# An antibody Fv against the Death on curing protein

The surface this antibody covers on the Death on curing protein from Bacillales is mostly helical, with aromatic and aliphatic side chains bordered by charged ones. Every structure and every effect on binding described here comes from computation, not measurement.

Target sequence: MDQRLVDIYVNWQVRLDEDEWYFAKAFEAITNGLSAEEAFNYIPNAVRMILLLQDDFLIWNTLYFLIRLYSIIR

Starting design: VH: EVQLVQSGAEVKEPGSSVKVSCKASGGNFGESIISWVRQAPGQGLEWMGVIIPTLGIANYAQKFQGRVTITADESTTTVYMELSSLRSDDTALYYCARVDAKFHTDPEARKWPIPWGQGTLVTVSS VL: AIRMTQSPSSLSASVGDRVTITCRASQSIYRYLNWYQQKPGKAPKVLIYGASSLVSGVPSRFSGSGSGTDFTLTISRLQPEDFATYYCQQYYTMSYSFGGGTKVEIK

Predicted starting complex, target first:
């Protein structure tokens, strides 16, 4: 699994307290510049992360990231 | 600018099912998140569930789990809510409401209103 | 599920009054809270997103504040058209929930 994605969830509460847009910025750092093919190939990373997460808020935010990947593909 | 138009009022017998439609026009349906909310006469707003049409993922309030099914048809930009095993306390106005996925991830998205459908009255007779 | 406790359940006020409505979440929802206005026979209308951001076209007499668990909607100078029921709603989780509502009535 891509370490950049895993790192988003490390100390996320502190990071979110410091910047209300932490997740938006962190996910955008992954999606910026992706081609449709690269976004398609990234989907398994997003899905695996969702399956590992236990916190509803984190799952919800990662679902938004997945929606963004789909919009790049299309 | 997104508009949501719902199907018409229905009168149902106890024990039956109802399926309400919500057609979205305008905006990007692929980035839509659609909630269903009901309001019994003289009561507050009660969230029923949500769907992410492009992912085919729905989530339901615990109270309705097992009785509600929310589905989407991307080709017609229409979302459906089906409630089964109807009883008299299901009499309510049923609303759909749309939120863009960007609302959670984009600071600029909060400038725009969340559109609601006009409501569908479902009456369960005794 | 995240419980949203709204108070008061109703209040009476006069035109020109300052009105304050509170909403408390059963856990931190950070700033992920909306405020709605609903008039009889109408669908709810979003006034405020993200605890404090006004929707375009909403009068500046409406303001929202708070983060975490405690949130406030304020109407600085109540107008005749503001007599309505107001709801808070969290969107921190996929399982959204509404407060019980606050009915603002003419005194």

Binder residues carry H: for the heavy chain or L: for the light chain, and target residues have no prefix. Numbering is sequential along each chain. Each variant is made from, and compared with, the current lead, which is initially the starting design.

## CDR-H3 beside Trp21 and Tyr64

The first swap is H:aspartate 106 to glutamine, at a CDR-H3 position that only grazes Trp21. Affinity is expected to stay about the same, and the swap is not kept. Glutamine is just as marginal a contact, which suggests that the charge here matters little.

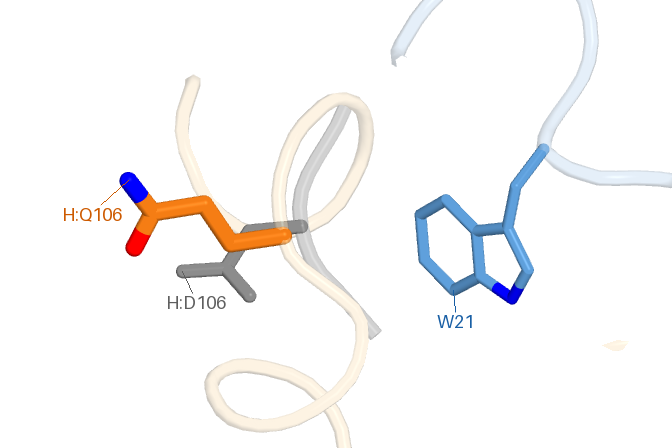
H:aspartate 106 to glutamine near Trp21, with the old side chain gray, the new one orange and target residues blue. Each close-up shows one of several predicted models, with close polar atoms joined by dashes; some don't hold up in repeat predictions, and the text doesn't count them.

Nearby, H:histidine 104 to phenylalanine replaces a ring that packs against Tyr64 and hydrogen bonds to it. The swap is computed to be favorable, and this variant becomes the current lead. Phenylalanine keeps the packing without the hydrogen bond, so a less polar ring seems to suit the aromatic neighbor.

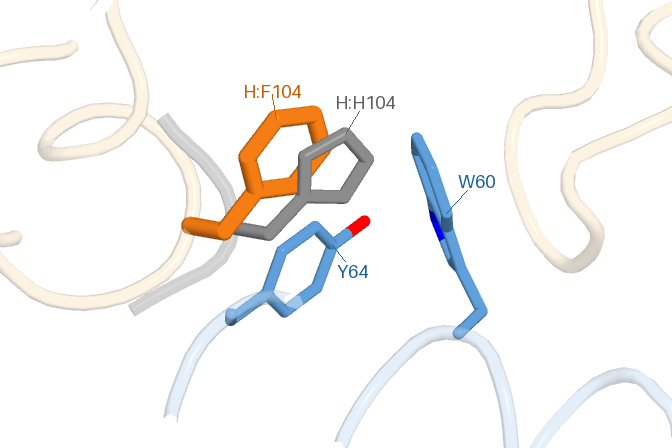
H:histidine 104 to phenylalanine, with Trp60 and Tyr64.

## The flanking loops, CDR-L1 and CDR-H2

In CDR-L1, L:tyrosine 32 to glutamine removes a ring that rests on Phe57. This is expected to reduce affinity. Glutamine still reaches Phe57, but its polar amide is probably a poorer partner than a broad aromatic face.

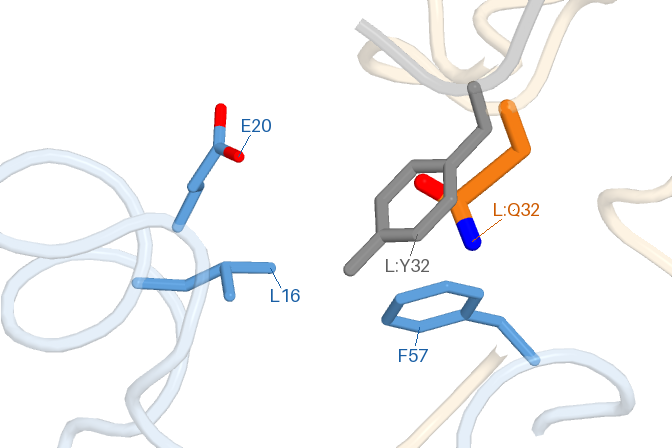
L:tyrosine 32 to glutamine, with Leu16, Glu20 and Phe57.

H:threonine 54 to tyrosine changes a CDR-H2 residue that hydrogen bonds to Arg74. The result is computed to be unfavorable. Tyrosine lies against Tyr70, Ser71 and Arg74, while H:Glu31 gains packing with Ile67 and a hydrogen bond to Ser71. These additions apparently do not repay the loss of threonine's hydrogen bond.

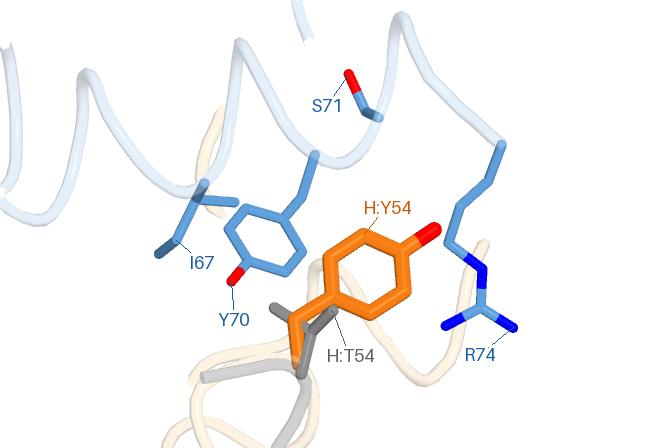
H:threonine 54 to tyrosine, with Ile67, Tyr70, Ser71 and Arg74.

## CDR-H3 positions 103 and 104

H:phenylalanine 104 to serine trades the ring on Tyr64 for a small polar group. It is expected to reduce affinity sharply. Serine only brushes Trp21, Ala24 and Tyr64, and the pose shifts. H:Glu31 and H:Phe103 find new partners, but H:Thr54, H:Ala101 and H:Pro107 lose their contacts with Arg74, Ile67 and Trp21, respectively. The ring may help seat the whole binder.

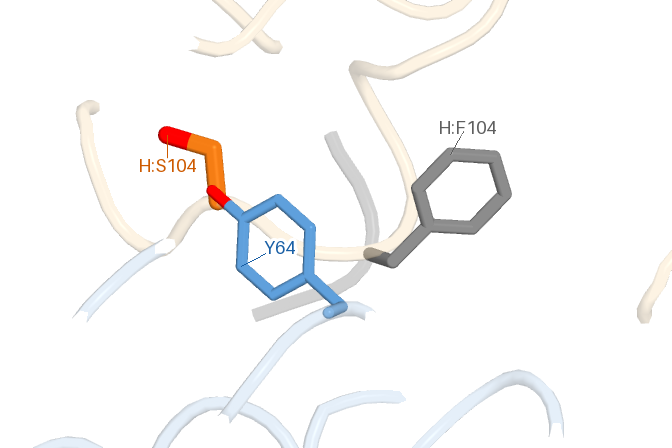
H:phenylalanine 104 to serine beside Tyr64, with the old binder overlaid on the new pose.

Its neighbor makes only glancing contact with Trp21, and the swap here is H:phenylalanine 103 to proline. This is computed to be unfavorable. Proline has no stable target contact. H:Glu31 gains contacts with Ile67, Arg68 and Ser71, while H:Ile52 loses Leu63, H:Thr54 loses its bond to Arg74 and H:Ala101 loses Ile67. Proline's restricted backbone may reshape the loop and shift the binder.

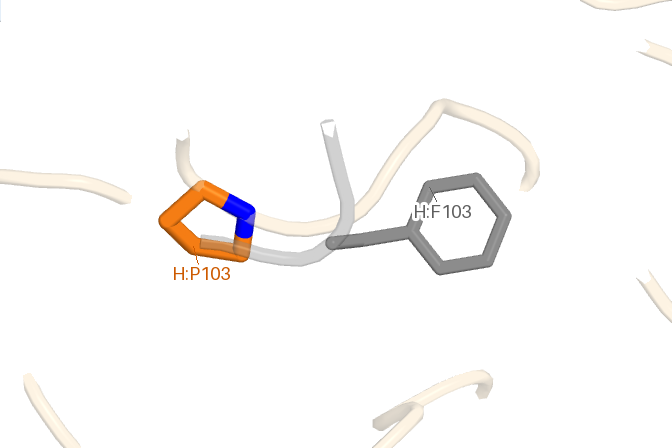
H:phenylalanine 103 to proline, with the old binder overlaid on the new pose and no target residue near enough to draw.

H:phenylalanine 103 to leucine replaces the same lightly engaged ring. The swap is expected to enhance affinity, and it joins H:Phe104 in the current lead. Leucine also just skims Trp21, so the contacts do not explain the gain. It may fit the loop better without imposing proline's constraint.

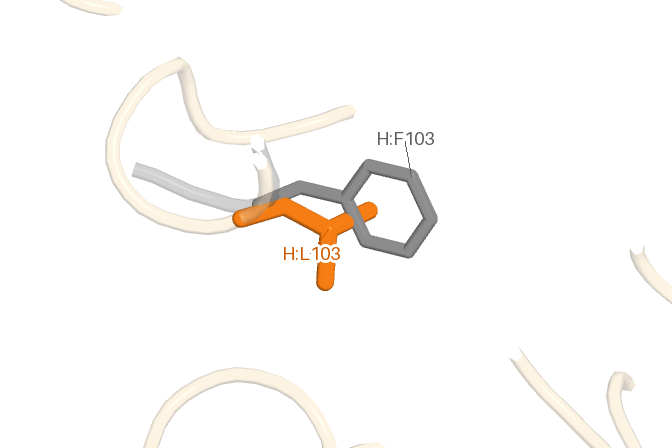
H:phenylalanine 103 to leucine, with no target residue near enough to draw.

H:phenylalanine 104 to tyrosine adds a hydroxyl to the ring against Tyr64. The effect is computed to be roughly neutral, so phenylalanine stays. Tyrosine packs against both Trp60 and Tyr64 and hydrogen bonds to the latter. The cost of taking a hydroxyl out of water may offset those extra interactions.

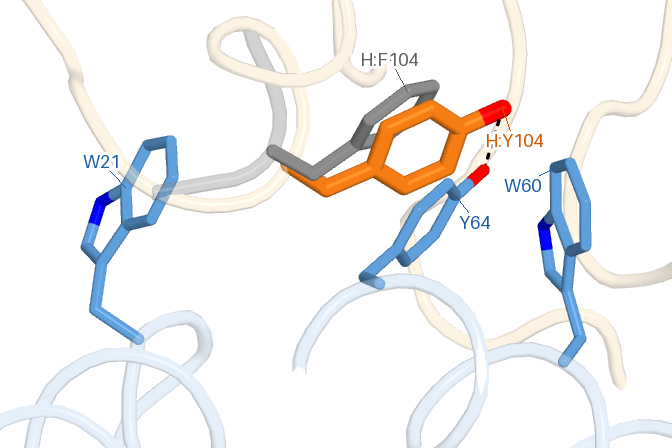
H:phenylalanine 104 to tyrosine, with Trp21, Trp60 and Tyr64.

With H:phenylalanine 104 to isoleucine, the side chain facing Tyr64 becomes branched and aliphatic. A large reduction in affinity is expected. Isoleucine holds no steady contact with the target, suggesting that hydrophobicity is not enough without a ring's reach and flat shape.

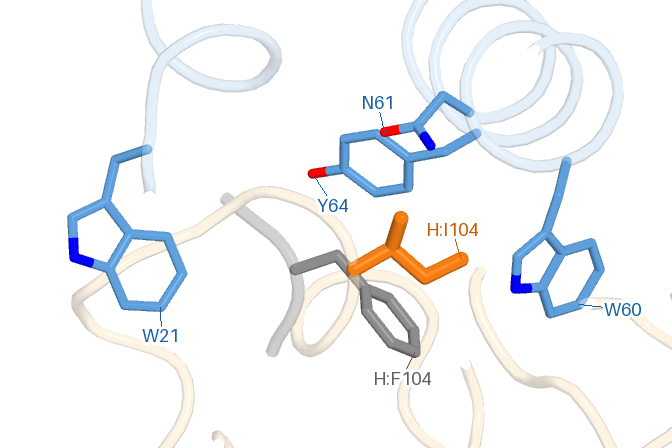
H:phenylalanine 104 to isoleucine, with Trp21, Trp60, Asn61 and Tyr64.

H:phenylalanine 104 to proline takes the aromatic ring off Tyr64 and constrains the backbone. This variant is computed to be strongly unfavorable. Proline only grazes Trp21 and Asn61, and H:Leu103 moves against Asn61 and Tyr64. H:Arg110 loses its packing on Trp21 and the salt bridge to Glu20 that it makes in the current lead. Leucine seems unable to stand in for the ring in the rearranged loop.

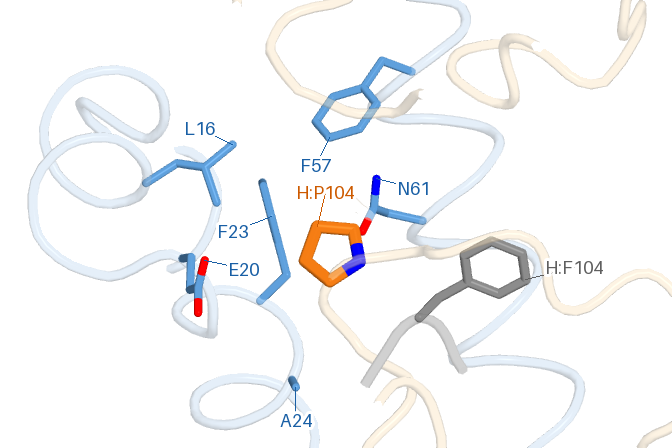
H:phenylalanine 104 to proline near Leu16, Glu20, Phe23, Ala24, Phe57 and Asn61, with the old binder overlaid on the new pose.

## CDR-H3 and CDR-L3 around Glu20, Trp21 and Trp60

H:arginine 110 to lysine keeps the positive charge of the residue that pairs with Glu20 and lies against Trp21. Affinity is expected to fall steeply. Lysine maintains neither contact. H:Thr105 moves from Ala24 to Tyr64, H:Pro107 meets Lys25, and H:Asp106 approaches the like-charged Glu28. Arginine's longer reach and flat guanidinium group probably let it engage an acid and a ring together.

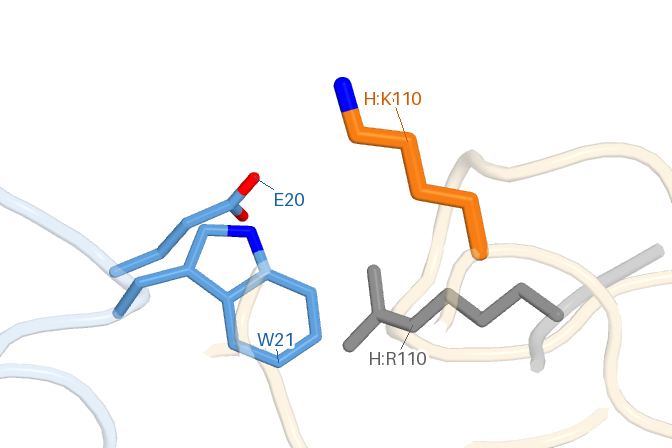
H:arginine 110 to lysine, with Glu20 and Trp21.

At the base of CDR-H3, H:valine 99 to glutamine alters a residue with no lasting target contact. The swap is computed to be favorable and is carried into the current lead. Glutamine makes no steady contact either, but a backbone hydrogen bond appears between L:Tyr91 and Trp60. The benefit may be indirect, through the way the loops sit together.

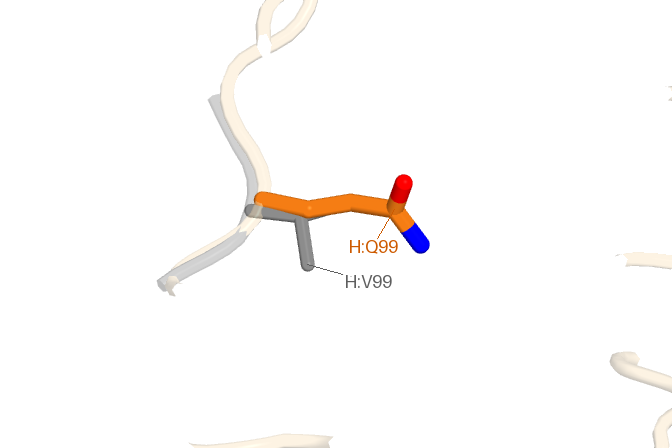
H:valine 99 to glutamine, with no target residue near enough to draw.

In CDR-L3, L:tyrosine 96 to arginine replaces a ring that packs against Trp60. This is expected to reduce affinity greatly. Arginine hydrogen bonds to Tyr64 but gives up Trp60. The L:Tyr91 hydrogen bond also disappears, as does packing between L:Thr93 and Asp56. A charged side chain likely fits poorly in this aromatic cluster.

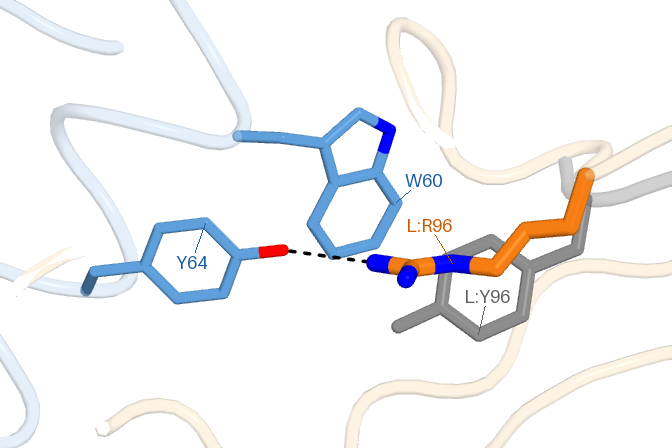
L:tyrosine 96 to arginine, with Trp60 and Tyr64.

H:proline 107 to threonine changes a CDR-H3 residue that sits against Trp21. The computed effect is strongly unfavorable. Threonine still packs there and H:Glu31 gains contact with Ser71, but H:Thr105 shifts from Ala24 to Tyr64 and the salt bridge from H:Arg110 to Glu20 breaks. Proline's rigidity probably holds these neighbors in position.

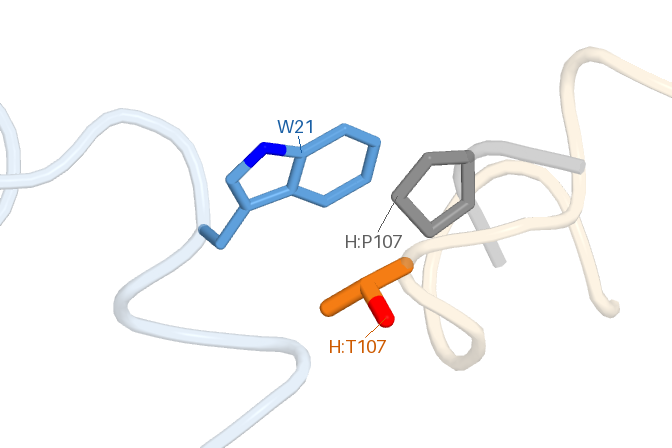
H:proline 107 to threonine, with Trp21.

H:arginine 110 to isoleucine puts a short hydrophobic group in place of the partner of Glu20 and Trp21. A large loss of affinity is expected. Isoleucine engages neither residue steadily, although H:Glu31 gains Ser71 and L:Arg31 now packs against Trp21. Together with the lysine variant, this suggests that neither charge nor hydrophobicity alone can replace arginine.

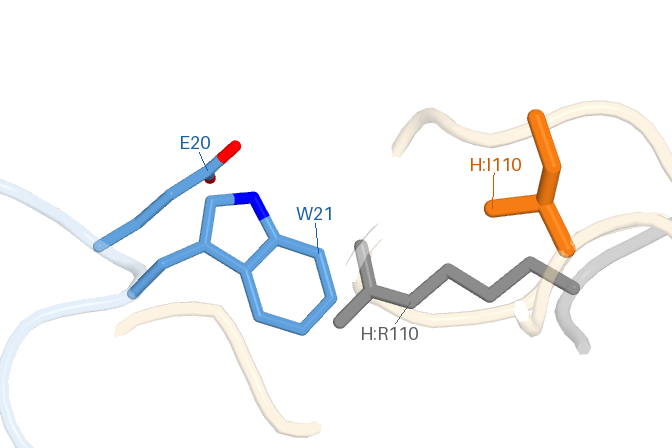
H:arginine 110 to isoleucine, with Glu20 and Trp21.

## The whole interface

The best design carries H:valine 99 to glutamine, H:phenylalanine 103 to leucine and H:histidine 104 to phenylalanine. It is expected to bind far better than the starting design, and its interface is predicted with confidence.

Final design: VH: EVQLVQSGAEVKEPGSSVKVSCKASGGNFGESIISWVRQAPGQGLEWMGVIIPTLGIANYAQKFQGRVTITADESTTTVYMELSSLRSDDTALYYCARQDAKLFTDPEARKWPIPWGQGTLVTVSS VL: AIRMTQSPSSLSASVGDRVTITCRASQSIYRYLNWYQQKPGKAPKVLIYGASSLVSGVPSRFSGSGSGTDFTLTISRLQPEDFATYYCQQYYTMSYSFGGGTKVEIK

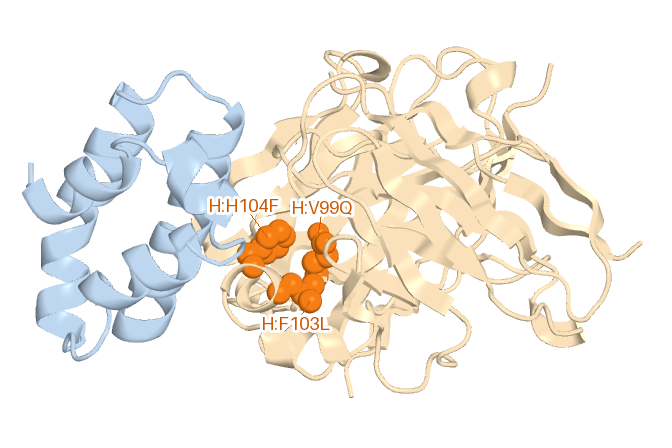
The final complex, with the target pale blue, the binder pale orange and the side chains that differ from the start as orange spheres.

The predictions favor aromatic partners for this target's exposed rings: phenylalanine or tyrosine at H:104 for Tyr64, L:Tyr96 for Trp60 and L:Tyr32 for Phe57. H:Ile33, H:Ile52 and H:Leu55 cover the adjoining hydrophobic stretch around Ile67, though no variant tests them.

Around Glu20 and Trp21, the predictions favor H:Arg110, which engages both, and H:Pro107, which rests on Trp21. Near Arg74 they prefer the small, hydrogen-bonding H:Thr54 to a bulky ring. H:Leu103 and H:Gln99 are favored despite little or no direct contact.

The swaps to avoid, by the same predictions, are non-aromatic residues at H:104, polar or charged replacements for L:Tyr32 and L:Tyr96, lysine or isoleucine at H:110, and adding proline at H:103 or removing it from H:107. New contacts elsewhere do not make up for disturbing these positions.